Substitutions in an antibody Fv against a Lutibacter DUF1573 protein

The target is a DUF1573 domain-containing protein from Lutibacter.

Target sequence: MKKNILFLLAIAFCTLSYSQNNQGILSFESETIDYGNIEQNADGNRYFVLTNTGNQPIIIEKIKSSCGCTVVSKPDKPILPNKTAKIKVNYATNRIGGFSKMITVYSNASEARKVVRIKGIVNSSKKNIASTTIK

Starting Fv, numbered sequentially along each chain: VH: QVQLKESGPDLVQPSQTLSLTCTVSGFSLTKSDIHWVRQPPGKGLEWVGTLGILIPPSYNSALKSRLSISRDTSKNQVFLKLSSLETEDTAMYYCTRTENLTVGKDEMDYWGQGTSVTVSS VL: DIQMTQTTSSLSASLGDRVTFSCRASQDIYKVVNWYQQKPDGTVKLLIFYADELASGVPSRFSGSGSGTDYSLTIANLEQEDFATYFCQQAYYPTKTFGSGTKLEIK

Predicted complex (target, then binder):
């Protein structure tokens, strides 16, 4: 009896081991986008490129961003295995100074809460300074 | 001018190994998933397996222990091997593709004409 | 394994009719459903993908709908070439399961 139970448990373990990699995996081309030094009011749009390198579909449930960063678009269809998608984000580049903002991607993937980042430095416009000096 | 063409033996014996080839043209195997689908006489379509680009093949669970799908991208060919053949493996075999360029493109948009395989002594 | 159920094995209709094919998944497949036409000579053609998107070169008399587990294909103004067998397919899970098919026959 115990020998037969152990054999059945071993078979179940083998099947569970075969299925333990049954999950979606979000693989980002880059987990940090560095805007570098940009001028005030420069284009704040950037793309995170991601691929499902797992064997199960991924549904992006929601994306949360810090103040000053807005998610412009996210995938509206499931990201099936071996498929690539984009998340478009915008930083409010009217805000002078350095920034470092987190974006949290919630999904049914292996890392259910995936954090990616944007950073950069927004510099003041030299032309505006010159105009102000005249008047 | 996307084309897929199946080729291989039309009559094989039980316990032997079926070897089929899907020859493609008009697209790159590095950018597409290739599927094998079969249809037993008088029955519906049955998915056999899928060869993806960046992931291992996936197989129909009922066939998995006997099934191998592989490719030779330099020859534009995808291969199906099904071992320990049974008479129930008699079917029309199709290869078909999914364009793997964008999210949401998971449909089998181009199909081969099929090749008939009979498993009989 | 996910099952795709097409309970109707055959339908009869006349030229010019409107017909609807039904397909039910055993669990939510998030609209990742495709529809295929198989002609009597065995050739297979994609009609609809992602539940309701029309494939390239397919006439607008074909349409798809549904969500969750329930999906349908509709053909308006039936033509002679539309008498064929129609399969639904889920592509959400890796197993790519097909329904059993519904044959459309001329009345």

All structures and binding outcomes here are computed predictions, and none has experimental support.

Design 1. The starting Fv is the first template, and the substitution is VL P94G. This CDR-L3 proline lightly brushes target N55 and Q56. Summary for P94G: a predicted setback. The variant cannot be placed on the target with confidence, so its contacts are unknown. Proline restricts the backbone and glycine frees it, so the loop may lose a useful shape.

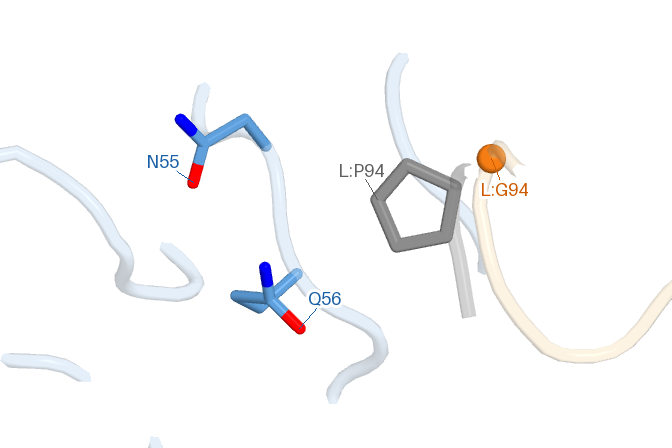
VL P94G beside target N55 and Q56, with the old side chain in gray, the new residue in orange and target residues in blue. Only one of the repeated predictions is pictured each time, with dashes for its possible hydrogen bonds; the text follows the consensus of the predictions, so the two can differ.

Design 2. The substitutions are VH G104S + VL Y92R. G104 in CDR-H3 grazes target K77, while Y92 in CDR-L3 lies against target P57, I59 and P78. Once this variant is considered, binding is expected to decrease relative to the template. No reliable pose emerges. A charged arginine seems a poor partner for three nonpolar side chains, but the serine could also be responsible.

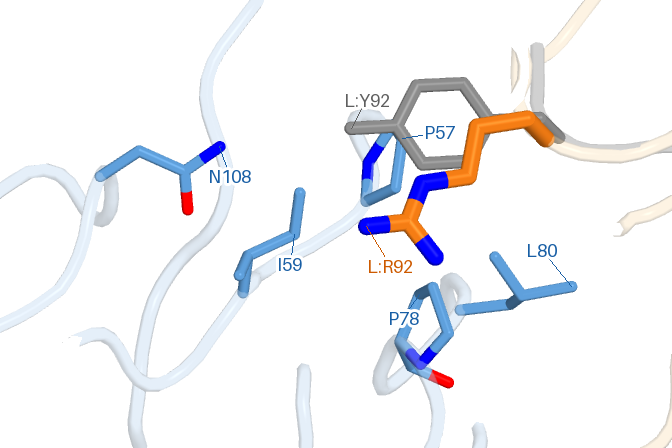
VL Y92R laid onto the template's pose, with target P57, I59, P78, L80 and N108.

Design 3. VH T98R replaces a CDR-H3 threonine that has only slight contact with target K83. With T98R present, the modelled hold on the target stays about the same. R98 hydrogen-bonds to the backbone of target P81 and rests against K83, bringing two positive charges together. Elsewhere, VH D33 gains a hydrogen bond to target N82, and VH E99 gains one to K83 that involves backbone. Repulsion may cancel these gains, and the template is unchanged.

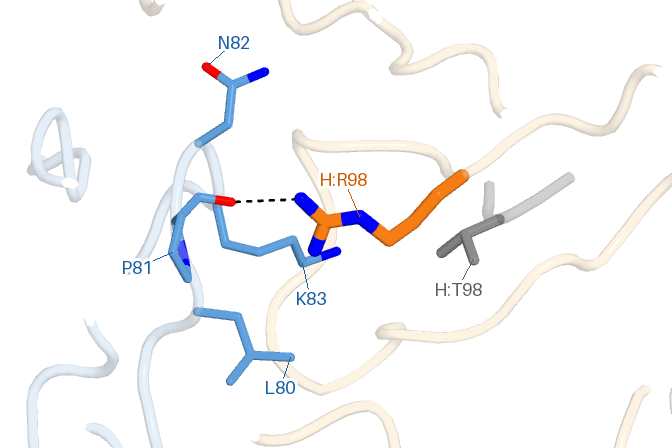
VH T98R with target L80, P81, N82 and K83.

Design 4. VH N100D puts a negative charge on a CDR-H3 residue that skims target N82 and K83. After N100D, the predicted affinity is lower. An acid near a lysine looks attractive, yet the model finds no dependable placement. The asparagine's amide may donate a hydrogen bond within the loop that aspartate cannot, although the contacts do not settle this.

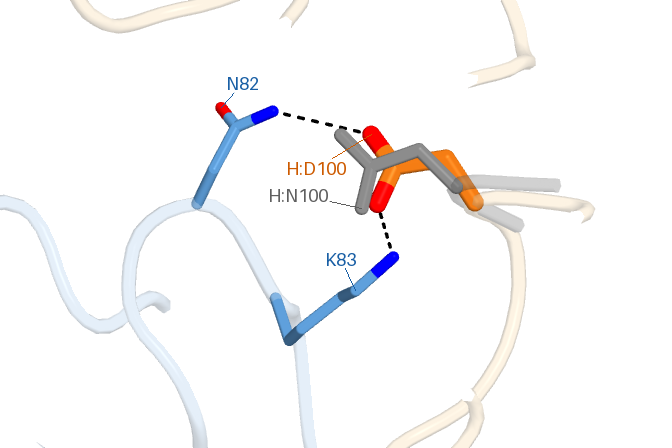
VH N100D with target N82 and K83.

Design 5. VH G104K, made alone, adds a long, positive side chain to the glycine at the edge of target K77. Summary for G104K: a setback in predicted binding. The pose is too uncertain to interpret. Charge repulsion is possible, but a loop that needs glycine's small size or backbone freedom would also fit the result with serine in design 2.

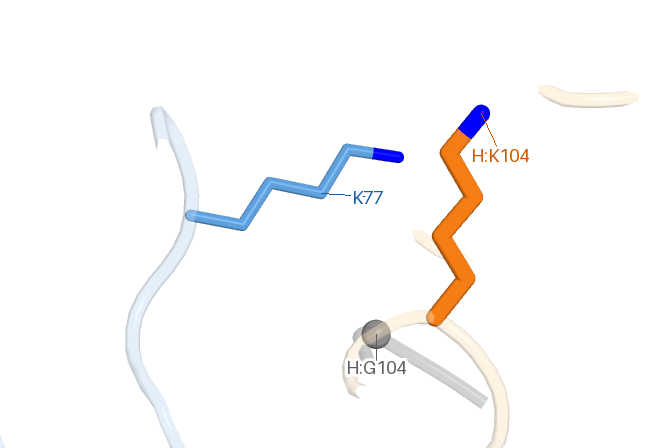
VH G104K with target K77.

Design 6. VH D106L changes a CDR-H3 aspartate that sits against target L80. Binding of the D106L variant is expected to fall below that of the template. Pairing leucine with leucine seems natural, but the complex is no longer modelled confidently. Adding nonpolar bulk here is apparently not enough, and the larger side chain may disturb the loop.

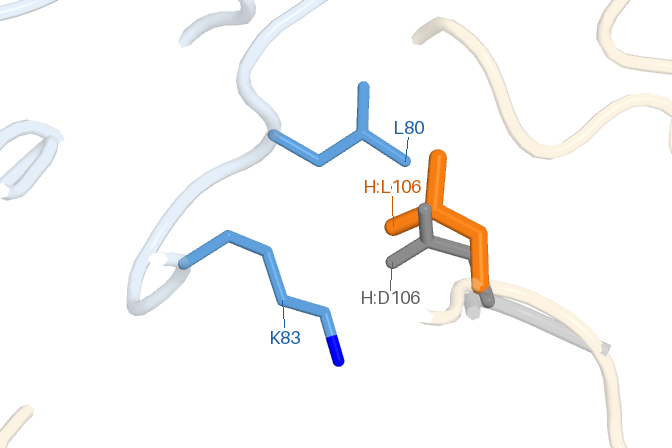
VH D106L laid onto the template's pose, with target L80 and K83.

Design 7. The substitutions are VH E99D + VL Y92E. E99 in CDR-H3 just reaches target K83, and Y92 covers target P57, I59 and P78. Provided both are present, the Fv's hold is predicted to loosen. There is no trustworthy pose from which to read contacts. Burying a glutamate against that nonpolar patch would probably be costly, though the effect of shortening E99 cannot be separated out.

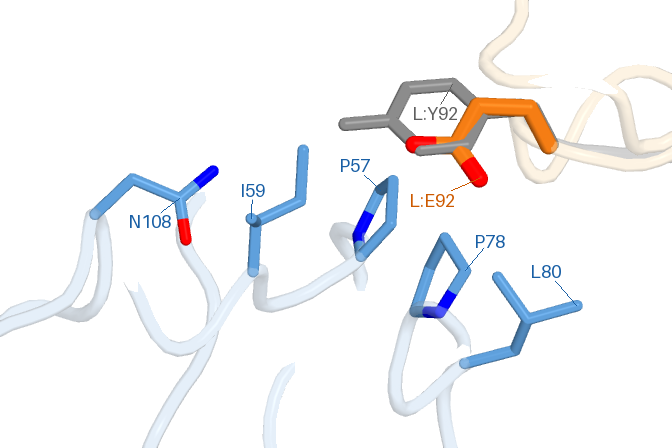
VL Y92E laid onto the template's pose, with target P57, I59, P78, L80 and N108.

Design 8. The substitutions are VH E107D + VL Y92F. E107 in CDR-H3 has no consistent contact with the target, and Y92 again lies over target P57, I59 and P78. After this pair, the computed affinity is higher. F92 keeps all three partners, D107 stays free of lasting contacts, and VL P94 now settles against target Q56. Removing the hydroxyl while keeping the ring may suit the nonpolar patch, but D107 could act through loop shape, so neither gets sole credit. This design becomes the template.

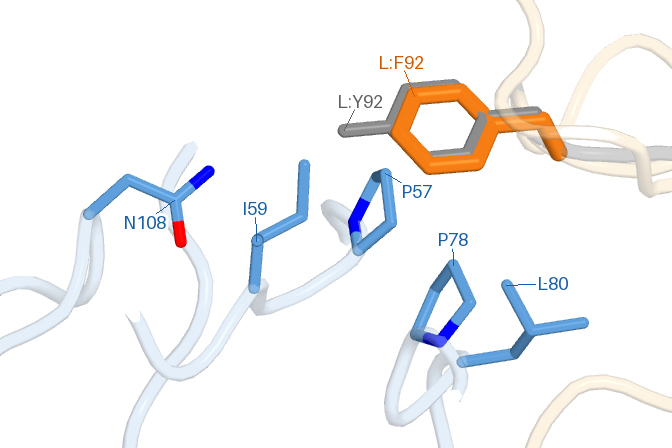
VL Y92F with target P57, I59, P78, L80 and N108.

Design 9. The substitutions are VH D106I + VL P94E. In the new template, D106 contacts target L80 and P94 contacts target Q56. Summary for D106I + P94E: a large predicted setback. The Fv has no well-defined position on the target. Either change could contribute, since one repeats the branched nonpolar bulk of design 6 and the other removes the proline, as in design 1.

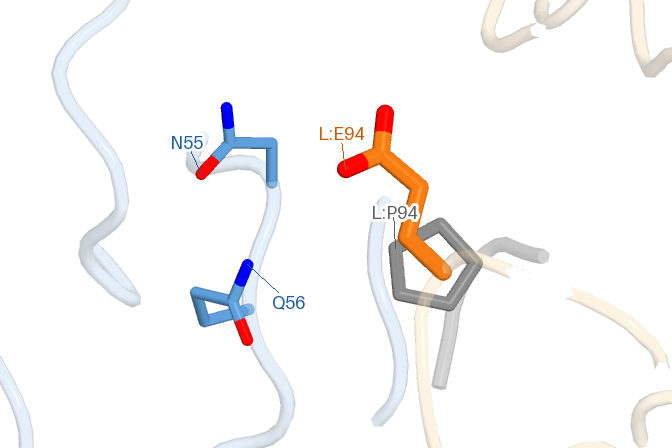
VL P94E with target N55 and Q56.

Design 10. VH D33I replaces a CDR-H1 aspartate that, in this template, hydrogen-bonds to target N82. With the D33I variant, binding is expected to increase relative to the template. I33 presses against N82 in place of that bond. VH I53 gains a hydrogen bond to N82 involving backbone, VH I55 meets target G54, and VH V103 reaches target K77. Isoleucine probably lets the surfaces fit closely without burying a charge, while N82 still finds a polar partner. D33I is carried into the template.

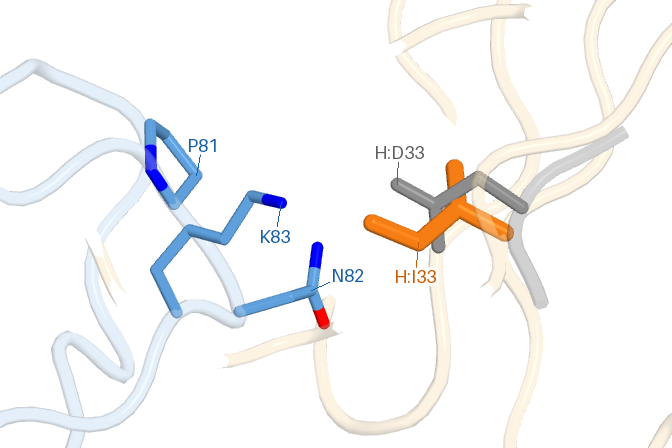
VH D33I with target P81, N82 and K83.

Design 11. VL P94V exchanges the proline beside target Q56 for a nonpolar residue of similar size. With P94V present, the predicted hold loosens greatly. V94 touches target P81 instead of Q56, and VL F92 loses its contact with target I59. This suggests that the proline helps position CDR-L3, including the aromatic ring two residues away.

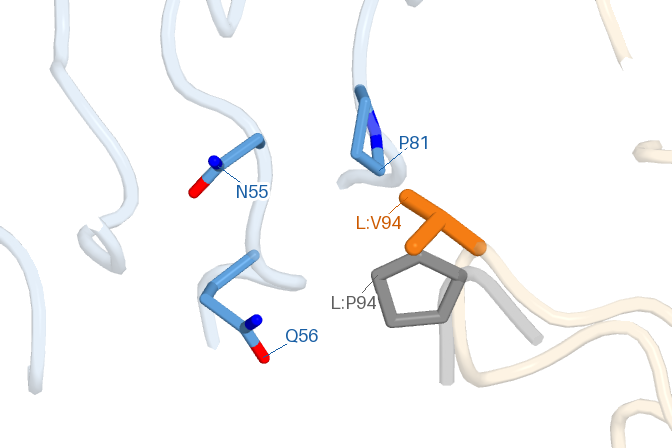
VL P94V with target N55, Q56 and P81.

Design 12. VL F92R, on its own, replaces the ring that spans target P57, I59 and P78. After F92R, the predicted affinity is far lower, and no convincing pose remains. This isolates the arginine that was paired with another substitution in design 2, although in a later template. The likely cause is the loss of a flat nonpolar surface together with the cost of taking a charge out of water.

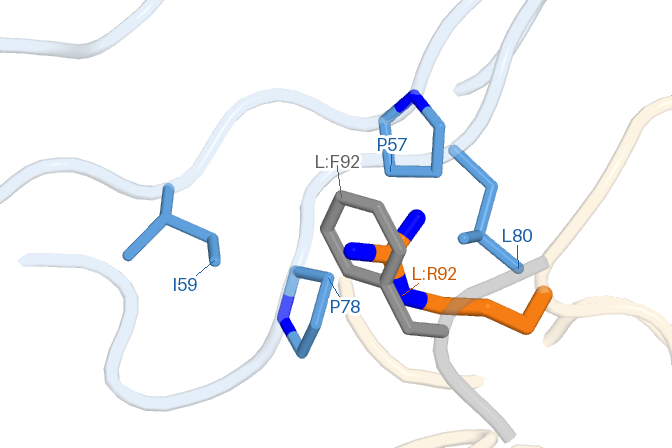
VL F92R with target P57, I59, P78 and L80.

Design 13. VL P94N puts an amide where the proline rests against target Q56. Summary for P94N: a setback, as modelled. N94 forms a hydrogen bond to the backbone of target N55, which apparently does not make up for the lost proline. Designs with glycine, glutamate, valine and asparagine here all fare worse, consistent with a need for proline's backbone constraint. The template keeps P94.

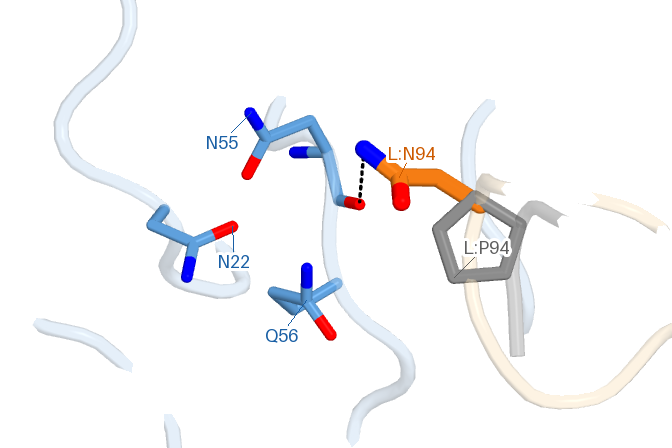
VL P94N with target N22, N55 and Q56.

Design 14. VH D106P changes an aspartate that, in the current template, only grazes target K83. Once D106P is introduced, binding is expected to rise above that of the template. P106 has no persistent target contact, so direct packing does not explain the gain. Proline may hold CDR-H3 in a favorable shape, which leucine and isoleucine would not enforce, although those were tried in earlier templates. D106P is retained.

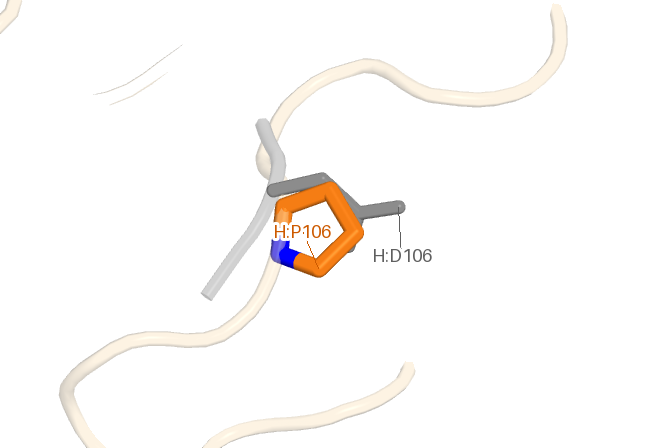
VH D106P, with no target residue close enough to be drawn.

Design 14 is the best overall and carries VH D33I + D106P + E107D and VL Y92F. Its interface is modelled with confidence, and its predicted binding is far better than that of the starting Fv.

Final Fv: VH: QVQLKESGPDLVQPSQTLSLTCTVSGFSLTKSIIHWVRQPPGKGLEWVGTLGILIPPSYNSALKSRLSISRDTSKNQVFLKLSSLETEDTAMYYCTRTENLTVGKPDMDYWGQGTSVTVSS VL: DIQMTQTTSSLSASLGDRVTFSCRASQDIYKVVNWYQQKPDGTVKLLIFYADELASGVPSRFSGSGSGTDYSLTIANLEQEDFATYFCQQAFYPTKTFGSGTKLEIK

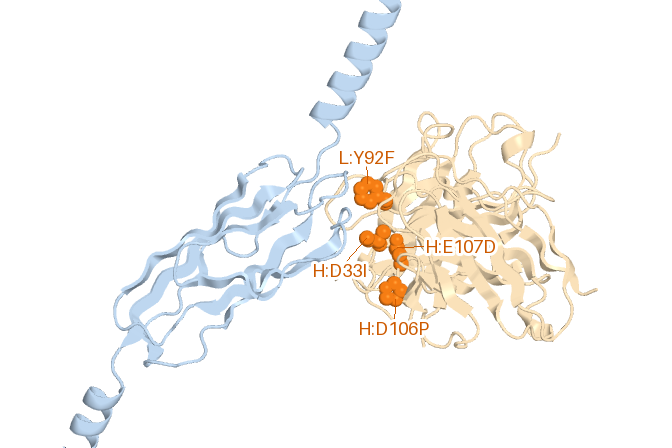
The whole final complex, with the target in pale blue, the Fv in pale orange and side chains that differ from the start as orange spheres.

The predictions favor an aromatic ring at VL 92 over the target's P57, I59 and P78, with phenylalanine in the best design and proline at VL 94 beside target Q56. Around them, VL Y30 and V32 cover target I59 and P78, while VL Y50 lies against target K77 and VL E53 forms a salt bridge with it. These surrounding positions were not varied, so their preferences are untested.

On the VH side, the predictions favor nonpolar isoleucine over aspartate at position 33, against target N82, with the backbone of I53 available for hydrogen bonding. VH I55 contacts target T53 and P81. In CDR-H3, L101 and V103 pair backbone to backbone with the target strand at T84, and V103 also touches target K77, I79 and A85. This loop does best with N100 and G104 kept and proline at 106, probably for reasons of shape.

The predictions argue against a charge at VL 92, replacing VL P94, lysine at VH 104, aspartate at VH 100 and branched nonpolar side chains at VH 106. An added hydrogen bond is not enough for a predicted gain when it brings like charges together or costs a loop its proline.